Tuning an antibody against an AlpA family transcriptional regulator

The target, an AlpA family transcriptional regulator from an unclassified Limnohabitans: MEQHITPRKALRIDSVIERTGVSKTHLYRLIQAEKFPRPVKLSERVSVWDAALVDQWLSSKFEGVKA

The starting antibody Fv: VH: QVQLVQSGAEVKKPGSSVKVSCKASGGTLSRSPISWVRQAPGQGLEWMGWILPVVGLFNYAQKFQGRVIITADESSNTAYMELNSLKSEDTAVYYCAKRNYEPGDSDDDDDFTIEEIWGQGTMVTVSS VL: DIVLTQTPLSLPVSLGDQASISCRSSQSLLDSDGDSAYHWYLQKPGQSPKLLIYKVSNRESGVPDRFSGSGSGTDFTLKISRVEAEDLGVYFCSQLTELGVTTFGAGTKLELK

Backbone model:
């Protein structure tokens, strides 16, 4: 097998909402409070998130709950 | 202050390839779209594509699909544009540009300003 | 594909004149609230292009208020209320899709009579 390059996943807002269960309004409040990963803009209308950072944030929220 | 410094001028033969570099200083290129735009002598601006390095997304103009490869190396803070199968009509100045979307003071994704920084340009001459 | 048609292609002026440059898109870009990613650039001789106006009417930092942008749908205009020597050069309009596909107009050369 030739070198296998897995591209980073980028999530648009609808995918972030679906994955986290957090509304758009609440996500941006968390971002402003520096409690959620900031997006990057690819254009005036489209922001994307690094899926790994979103998943990392999710994991951090469930560590205290589990056991 | 962010600056983009591009590699030097190149003279190429038809059928060969060129790879132009665009190094950012005074800030990271990773979280902004980095676009490549060319300008043939005496002509207008022609968009080639962009890359968003932090997430590895890119998009190419249809005209250059299959001939252009746009990449970035975050560790060296450098973007690259490679154009293959060069023809005389590819003779142009090639620019990189970094578009920053600066958030406003609201919590709305629509509240932003734009700052855009251009490299100095790289002349690529294709002649036999 | 989108085509941007600029008129005029050459605009001779005297200093102090008003100048008006038009840009027409072959198709409207649709977004959720009708905003369009229309931008205006100035390229002075021997220099890289520089952003002047973004999102139809917003001046980039440091751009004098004698520059104004307006328009809607497919028709957009850049106006200079009183042309100064530093305003001479080639003006480009551009249009950006949601996925960053960019089209430029052919340019308008603002030059002295």
């Amino acid at each position: 097998m030739e070198q296998h390059i897995t591209p980073r996943k980028a999530l648009r807002i609808d995918s972030v909402i679906e994955r986290t269960g957090v509304s758009k309004t609440h996500l941006y409040r968390l971002i402003q409070a520096e409690k959620f990963p900031r997006p990057v803009k690819l254009s005036e209308r489209v922001s994307v998130w690094d899926a790994a950072l979103v998943d990392q944030w999710l994991s951090s929220k469930f560590e205290g709950v589990k056991a | 202050q962010v600056q983009l410094v591009q590699s030097g001028a190149e003279v190429k033969k038809p059928g060969s390839s060129v790879k132009v570099s665009c190094k950012a200083s005074g800030g990271t290129l990773s979280r902004s779209p980095i676009s490549w735009v060319r300008q043939a002598p005496g002509q207008g601006l022609e968009w080639m594509g962009w890359i968003l390095p932090v997430v590895g997304l890119f998009n190419y103009a249809q005209k250059f699909q299959g001939r252009v490869i746009i990449t970035a190396d975050e560790s060296s803070n450098t973007a690259y544009m490679e154009l293959n199968s060069l023809k005389s009509e590819d003779t142009a100045v090639y620019y990189c540009a970094k578009r920053n979307y600066e958030p406003g003071d609201s919590d709305d994704d629509d509240d932003f300003t734009i700052e855009e920084i251009w490299g100095q340009g790289t002349m690529v001459t294709v002649s036999s | 594909d989108i085509v941007l048609t600029q008129t005029p292609l050459s605009l001779p002026v005297s200093l102090g004149d008003q100048a008006s440059i038009s840009c027409r898109s072959s198709q409207s870009l649709l977004d959720s609230d009708g905003d369009s990613a229309y931008h205006w650039y100035l390229q002075k001789p021997g220099q890289s292009p520089k952003l002047l106006i973004y999102k139809v009417s917003n001046r980039e930092s440091g751009v004098p208020d004698r520059f104004s942008g307006s328009g809607s749908g497919t028709d957009f205009t850049l106006k200079i209320s009183r042309v100064e020597a530093e305003d001479l050069g080639v003006y480009f309009c551009s249009q950006l899709t949601e996925l960053g596909v960019t089209t430029f107009g052919a340019g308008t050369k603002l030059e002295l009579k």

Antibody residues carry H: for heavy or L: for light and are numbered sequentially along each chain; target residues have no prefix. Structures and effects on binding are a prediction model's estimates, and none has been measured.

The site centers on the target's stretch from Arg38 to Asp50. Heavy CDR1 and CDR2 cover nonpolar Val40, Leu42, Val48 and nearby Ala10. Heavy CDR3 reaches Lys41, Glu44 and the helix bearing Tyr28, while light CDR1 meets Arg45 with aspartates. Each candidate is built on and compared with the template, the best design so far.

We begin with H:Arg31Tyr, H:Asp110Leu and H:Phe112Met. H:Arg31 hydrogen-bonds to the backbone of Arg38 and Pro39 and rests on Val40, H:Asp110 has no steady partner, and H:Phe112 lies against Lys41 and Glu44. With these swaps installed, the binder is predicted to prove inferior. It finds no reliable pose. Losing the arginine's hydrogen bonds may matter, but any of the swaps could be responsible.

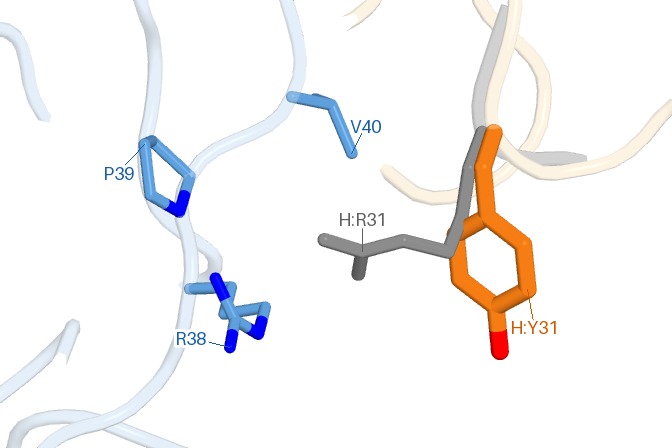
H:Arg31Tyr near Arg38, Pro39 and Val40, with the old side chain gray, the new one orange and target residues blue. Dashes in these pictures mark polar contacts in a single prediction; only those that persist from model to model count as bonds in the text.

Next come H:Val55Gly and L:Leu99Phe. The valine contacts Ala10 and Asp50, and the leucine grazes Arg12 and Leu42. On a quick pass, the prediction is that binding suffers badly. The complex no longer settles. Glycine removes a packing side chain and loosens the loop, a plausible cause, though the bulkier L:Phe99 may contribute.

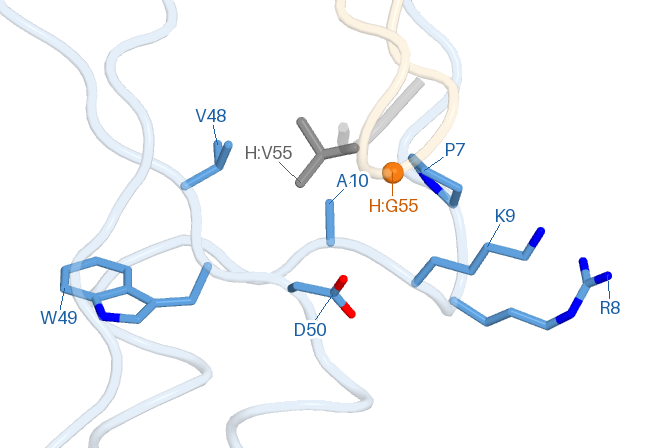
H:Val55Gly beside Arg8, Ala10, Val48 and Asp50.

H:Tyr101Asp replaces a ring that lies on Lys41, Ser43 and Glu44 and hydrogen-bonds to Glu44. If this swap is made, the binder is expected to bind far worse. No dependable pose emerges, and here a single change is responsible. Aspartate probably fails by both giving up the ring's packing and bringing negative charge close to Glu44.

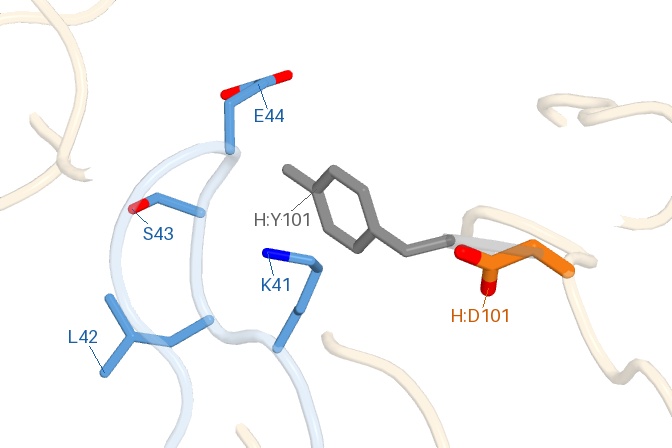
H:Tyr101Asp laid onto the template's pose, by Lys41, Leu42, Ser43 and Glu44.

H:Leu52Phe and H:Val54His alter two residues resting on Val40, the leucine also touching Leu42. With both installed, the modelled binder is far inferior. Its placement becomes uncertain. Rigid rings may fit this patch less well than branched aliphatic side chains, though the two effects cannot be separated.

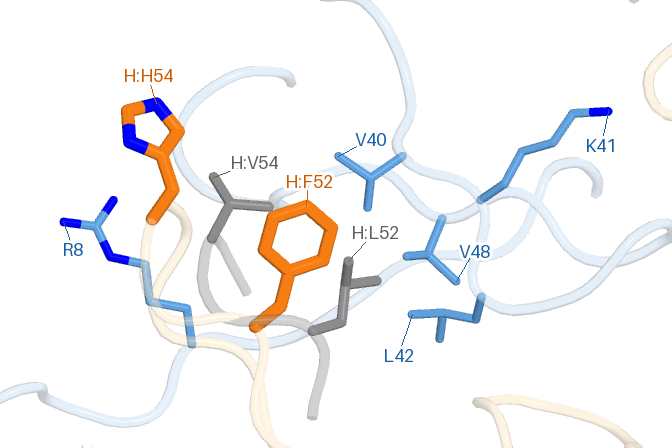
H:Leu52Phe and H:Val54His around Arg8, Val40 and Leu42.

Another candidate combines H:Pro33Leu, H:Gly104Ser and H:Asp105Pro. The proline sits on Leu42, the glycine has no steady contact, and the aspartate brushes Gln32. The computed verdict is binding-neutral. H:Leu33 still covers Leu42, H:Ser104 stays free, and H:Pro105 makes a backbone hydrogen bond to Gln32. However, H:Leu52 leaves Leu42 and H:Ile114 leaves Glu44, so gains and losses may cancel. The template stays.

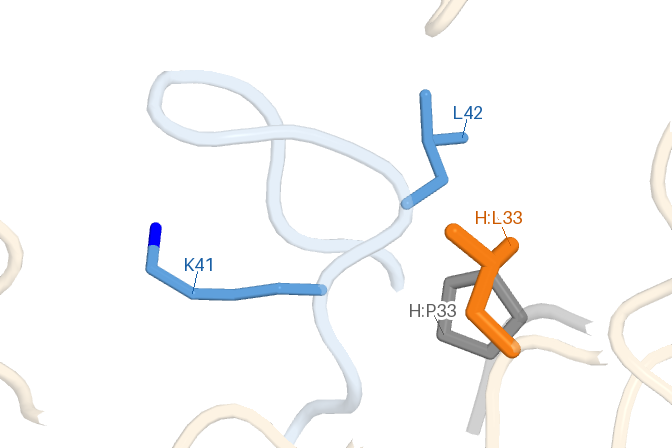
H:Pro33Leu next to Lys41 and Leu42.

Now take H:Val55Phe, at the residue touching Ala10 and Asp50, with L:Ala37Ser, at one resting on Glu44. If these are made, the binder is predicted to bind better. The phenyl ring spreads across Arg8, Ala10, Val40, Val48, Trp49 and Asp50, while the serine only skims Glu44 and Arg45. H:Tyr101 gains a hydrogen bond to the Glu44 backbone, though some packing elsewhere is lost. Filling a broad, partly nonpolar surface is the likeliest explanation, but the ring is not tested alone. Both swaps enter the template.

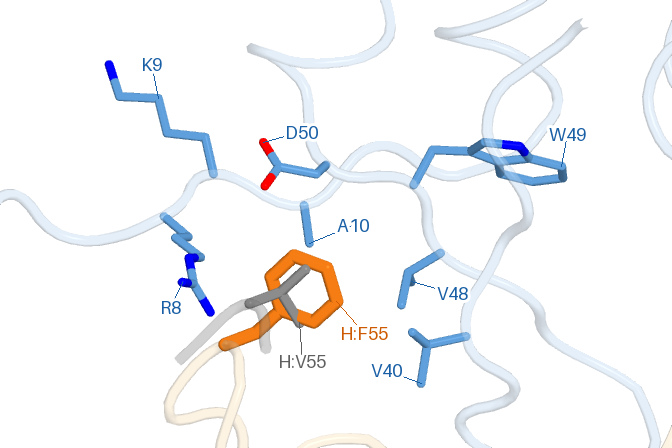
H:Val55Phe among Arg8, Lys9, Ala10, Val40, Val48, Trp49 and Asp50.

In heavy CDR3 we try H:Asn100Asp, H:Ser106Asp and H:Asp109Tyr. The asparagine has no steady partner and the serine grazes Gln32. H:Asp109 pairs with Lys24, leans on Tyr28 and makes a backbone hydrogen bond to Lys41. With these installed, the binder is expected to prove equivalent. H:Asp100 stays free, H:Asp106 makes a backbone hydrogen bond to Gln32, and H:Tyr109 lies on Tyr28, Ile31 and Pro39. New packing seems to offset the lost polar bonds, and nothing is kept.

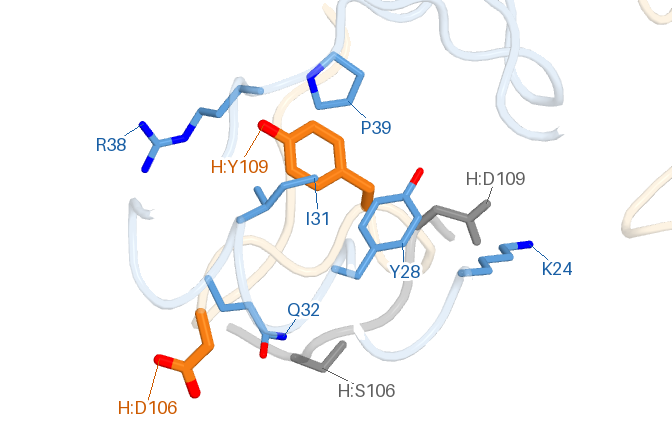
H:Asp109Tyr and H:Ser106Asp near Lys24, Tyr28, Ile31, Gln32 and Pro39.

The next candidate makes only H:Ser106Asp and H:Asp109Tyr, giving up the same contacts. A quick pass predicts no real change in binding. The bond to Gln32 returns, and the tyrosine now touches Tyr28, Pro39 and Lys41. The matching outcomes suggest that H:Asn100Asp matters little. The template again stands.

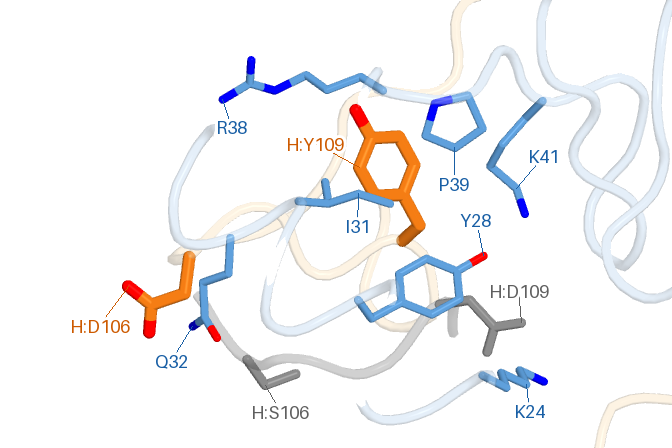
H:Asp109Tyr and H:Ser106Asp near Tyr28, Gln32, Pro39 and Lys41.

H:Ser106Asp, at the edge of Gln32, now joins H:Thr28Ser and L:Val101Asn, both at positions without steady contacts. If these are made, the modelled binder binds better. None of the new residues gains a contact, so the cause is unclear. Elsewhere, framework H:Glu74 pairs with Arg8, L:Lys55 meets Glu44 and L:Leu99 meets Leu42, perhaps through small loop adjustments. All three swaps are carried forward.

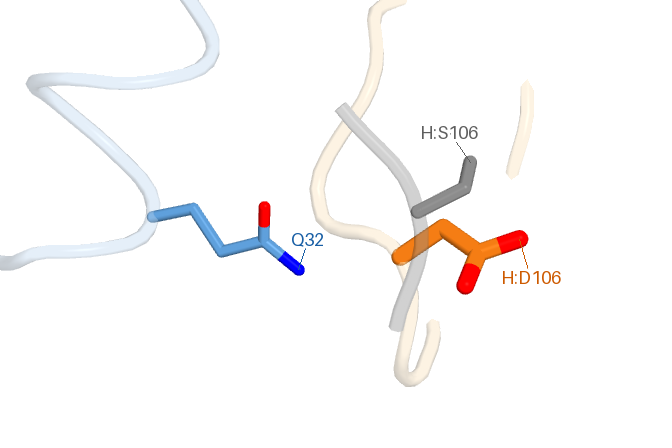
H:Ser106Asp beside Gln32.

L:Leu30Glu changes a light CDR1 residue with no steady hold on the target. With it installed, the binder is predicted to prove superior. The glutamate only brushes Arg45, and H:Asp109 gains packing against Lys24. Extra negative charge near the arginine may help even without a salt bridge, since electrostatic attraction acts at a distance. The swap joins the template.

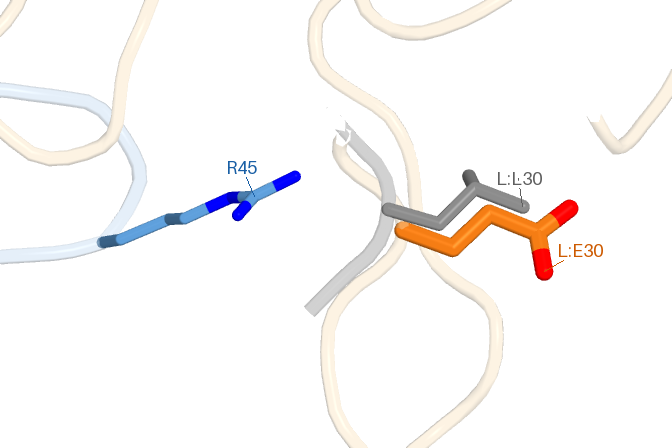
L:Leu30Glu beside Arg45.

Next we pair H:Arg31Tyr with L:Ser36Asp. In this template the arginine rests on Val40, and the serine grazes Arg45. The computed verdict is that binding is hurt. The tyrosine scarcely reaches Val40, and the aspartate ends up by Glu44, where like charges may repel. L:Asp31 gains a salt bridge to Arg45, but H:Glu74 loses its own to Arg8. Both candidates with H:Tyr31 have fallen behind, which casts suspicion on it without isolating it.

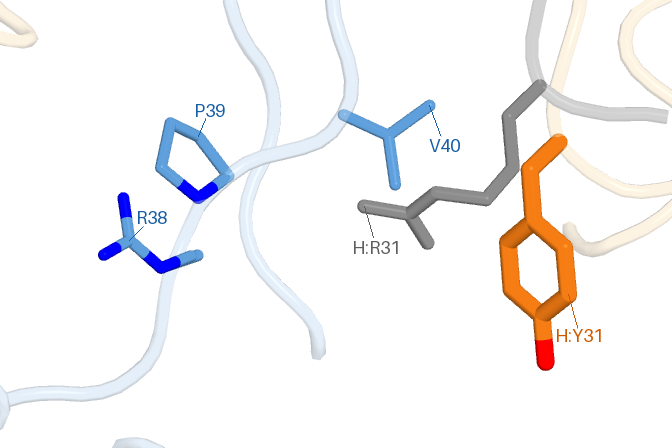
H:Arg31Tyr near Arg38, Pro39 and Val40.

H:Arg31Asn, H:Phe55Lys and H:Asp107Met replace, respectively, a contact with Val40, the ring spanning Arg8 through Ala10 and Val48 through Asp50, and a salt bridge to Arg38. If these are made, the binder is expected to bind far worse. No trustworthy pose remains. Lysine is a strong suspect, since it puts positive charge on nonpolar surface beside Arg8 and Lys9, but the other losses could add to the damage.

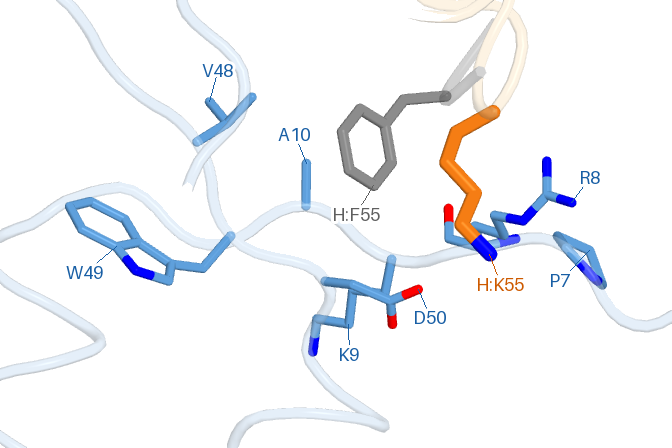
H:Phe55Lys laid onto the template's pose, by Arg8, Lys9, Ala10, Val48 and Asp50.

H:Asp109Tyr returns, this time with H:Phe112Val. The aspartate currently pairs with Lys24 and Lys41 and hydrogen-bonds to Tyr28, Ser47 and, through the backbone, Lys41. The phenylalanine covers Lys41 and Glu44. With both installed, the modelled binder proves superior. H:Tyr109 hydrogen-bonds to Arg38, lies on Pro39 and Lys41, and keeps the backbone bond, while H:Val112 retains Lys41. Neighboring H:Asp110 takes over the polar bonds to Lys24 and Tyr28. Because the tyrosine appeared in neutral candidates earlier, it may need the smaller valine or the updated template to pay off. Both swaps are kept.

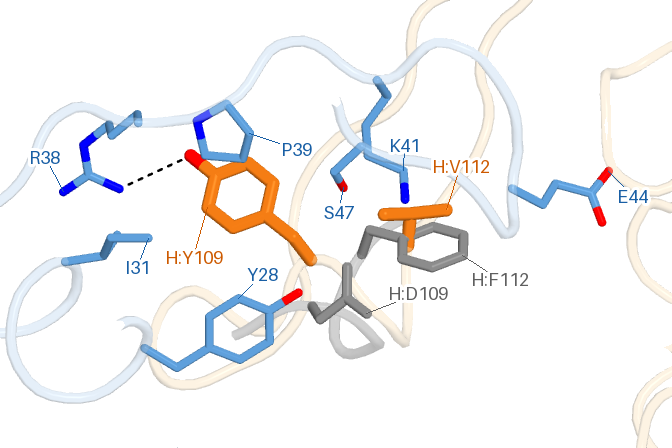
H:Asp109Tyr and H:Phe112Val around Tyr28, Arg38, Pro39, Lys41 and Glu44.

H:Pro33Ala and H:Phe55His change the proline on Leu42 and the broadly packed phenyl ring. On a quick pass, predicted binding drops sharply. The pose shifts: alanine loses Leu42, histidine holds only Val40, and H:Val54 and H:Glu74 release Arg8. Both replacements are smaller and offer less nonpolar surface, so either or both may undermine this side of the interface.

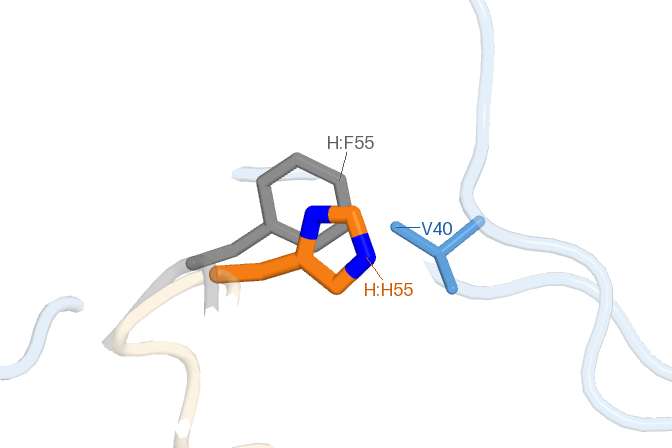
H:Phe55His near Val40, with the previous binder laid onto the new pose.

Now consider H:Arg31His and H:Val54Leu. Both original residues touch Val40, and the valine also meets Arg8 through packing and a backbone hydrogen bond. If these are made, the binder is predicted to bind about equally well. Histidine keeps Val40, while leucine keeps Arg8 but leaves Val40. Backbone hydrogen bonds appear at Glu2, Gln3 and His4, perhaps balancing the loss of H:Arg99's salt bridge to Glu44. The template is unchanged.

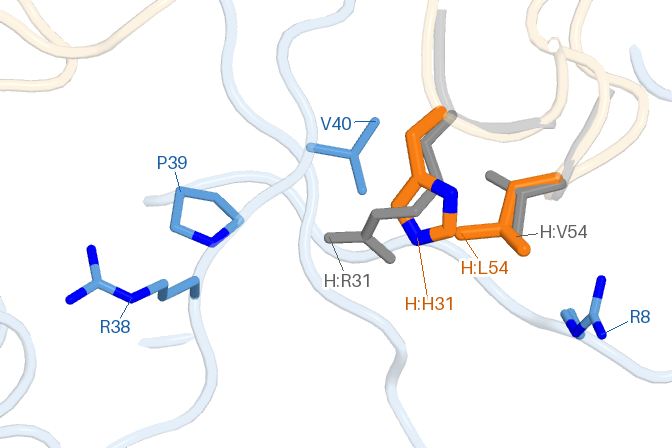
H:Val54Leu and H:Arg31His near Arg8, Arg38, Pro39 and Val40.

H:Arg31His, at the Val40 contact, is also tried with L:Asn101Val, which reverts a residue lacking any steady partner. With these installed, the binder is expected to be equivalent. Histidine again rests on Val40, and the valine stays free. This suggests that H:31 can do without arginine if packing survives, and that L:Asn101 may have contributed little to the earlier gain. Neither swap is adopted.

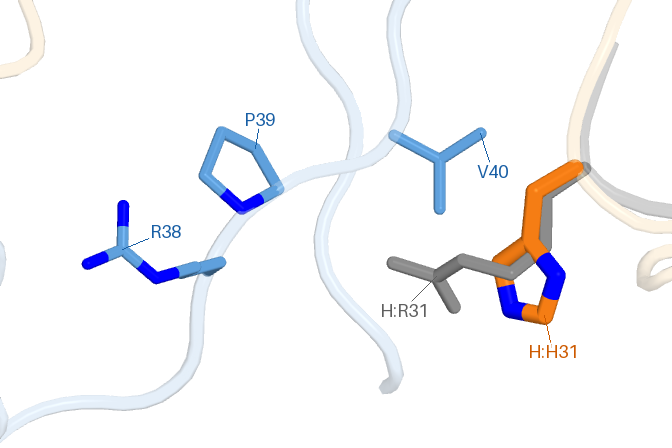
H:Arg31His beside Arg38, Pro39 and Val40.

H:Leu52Lys and H:Gly56Arg replace the leucine on Val40 and Leu42 and a glycine that grazes His4. The computed verdict is a large loss of binding. The binder cannot be placed with confidence. Burying lysine against nonpolar side chains is probably costly, and arginine may crowd the loop or repel nearby Arg8.

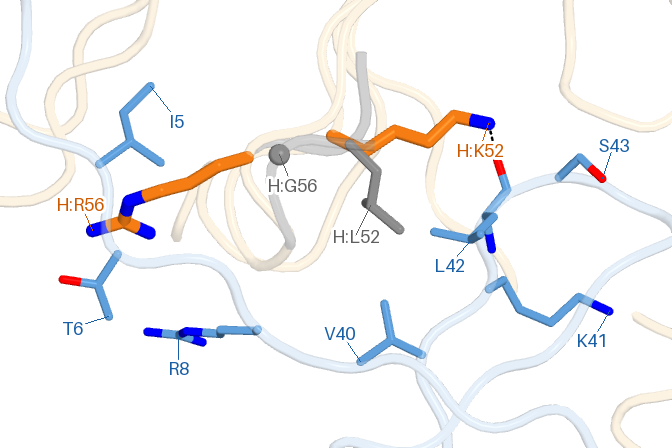
H:Leu52Lys and H:Gly56Arg around Ile5, Arg8, Val40 and Leu42.

H:Asp106Gly and H:Asp107Phe remove two acids, one brushing Gln32 and the other paired with Arg38. If these are made, the modelled binder binds worse. Glycine still skims Gln32, and phenylalanine lands on Tyr28, where H:Asp110 loses its packing and hydrogen bond. H:Tyr109 also loses packing on Lys41. The new aromatic contact apparently does not repay the lost salt bridge and disturbed neighbors, and glycine's flexibility may add to the cost.

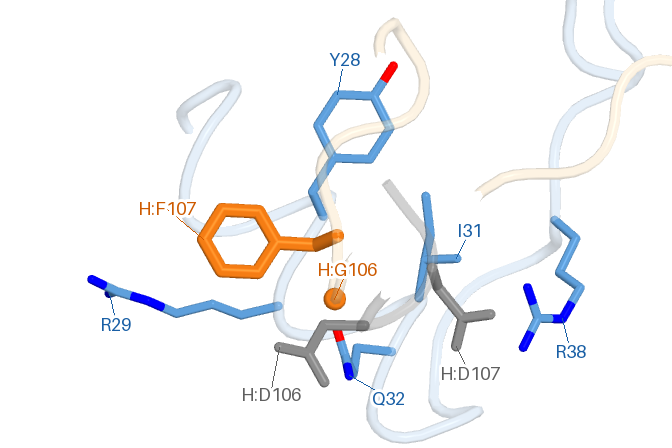
H:Asp107Phe and H:Asp106Gly near Tyr28, Gln32 and Arg38.

The best design overall is the template established by H:Asp109Tyr and H:Phe112Val. It also carries H:Thr28Ser, H:Val55Phe, H:Ser106Asp, L:Leu30Glu, L:Ala37Ser and L:Val101Asn. It is predicted to bind far better than the start, with a confidently modelled interface.

Its sequence: VH: QVQLVQSGAEVKKPGSSVKVSCKASGGSLSRSPISWVRQAPGQGLEWMGWILPVFGLFNYAQKFQGRVIITADESSNTAYMELNSLKSEDTAVYYCAKRNYEPGDDDDYDDVTIEEIWGQGTMVTVSS VL: DIVLTQTPLSLPVSLGDQASISCRSSQSLEDSDGDSSYHWYLQKPGQSPKLLIYKVSNRESGVPDRFSGSGSGTDFTLKISRVEAEDLGVYFCSQLTELGNTTFGAGTKLELK

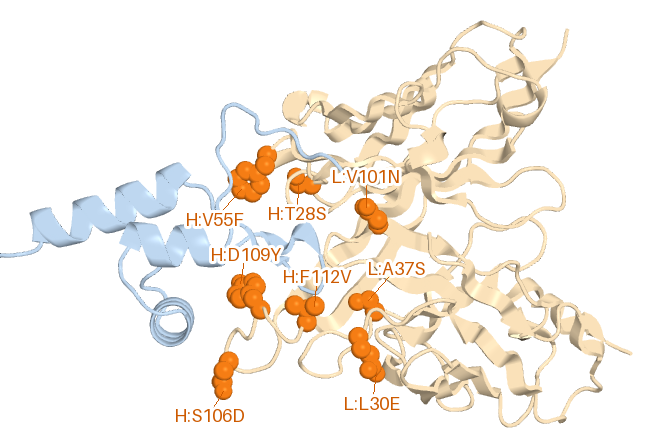
The final complex, with the target pale blue, the binder pale orange and side chains that differ from the start as orange spheres.

For this target, the predictions favor a nonpolar core surrounded by matched charges. Val40 and Leu42 want hydrophobic cover from H:Pro33, H:Trp50, H:Leu52 and H:Val54, and the surface around Ala10 and Val48 suits phenylalanine at H:55. H:31 needs to keep its packing on Val40, as arginine and histidine do. H:Tyr101 should stay against Lys41 through Glu44, with H:Arg99, L:Ser37 and L:His39 supplying polar partners for Glu44. Tyrosine at H:109, together with valine at H:112, suits Arg38, Pro39 and Lys41.

Around that core, the predictions favor acids facing the target's basic residues: H:Glu74 at Arg8, H:Asp107 at Arg38, H:Asp110 at Lys24, L:Glu98 at Arg12, and L:Glu30 and L:Asp31 near Arg45. They argue most directly against aspartate at H:101. On the evidence of combined swaps, they also discourage glycine, lysine or histidine at H:55, phenylalanine or lysine at H:52, alanine at H:33, tyrosine at H:31, and hydrophobic replacements for H:Asp107.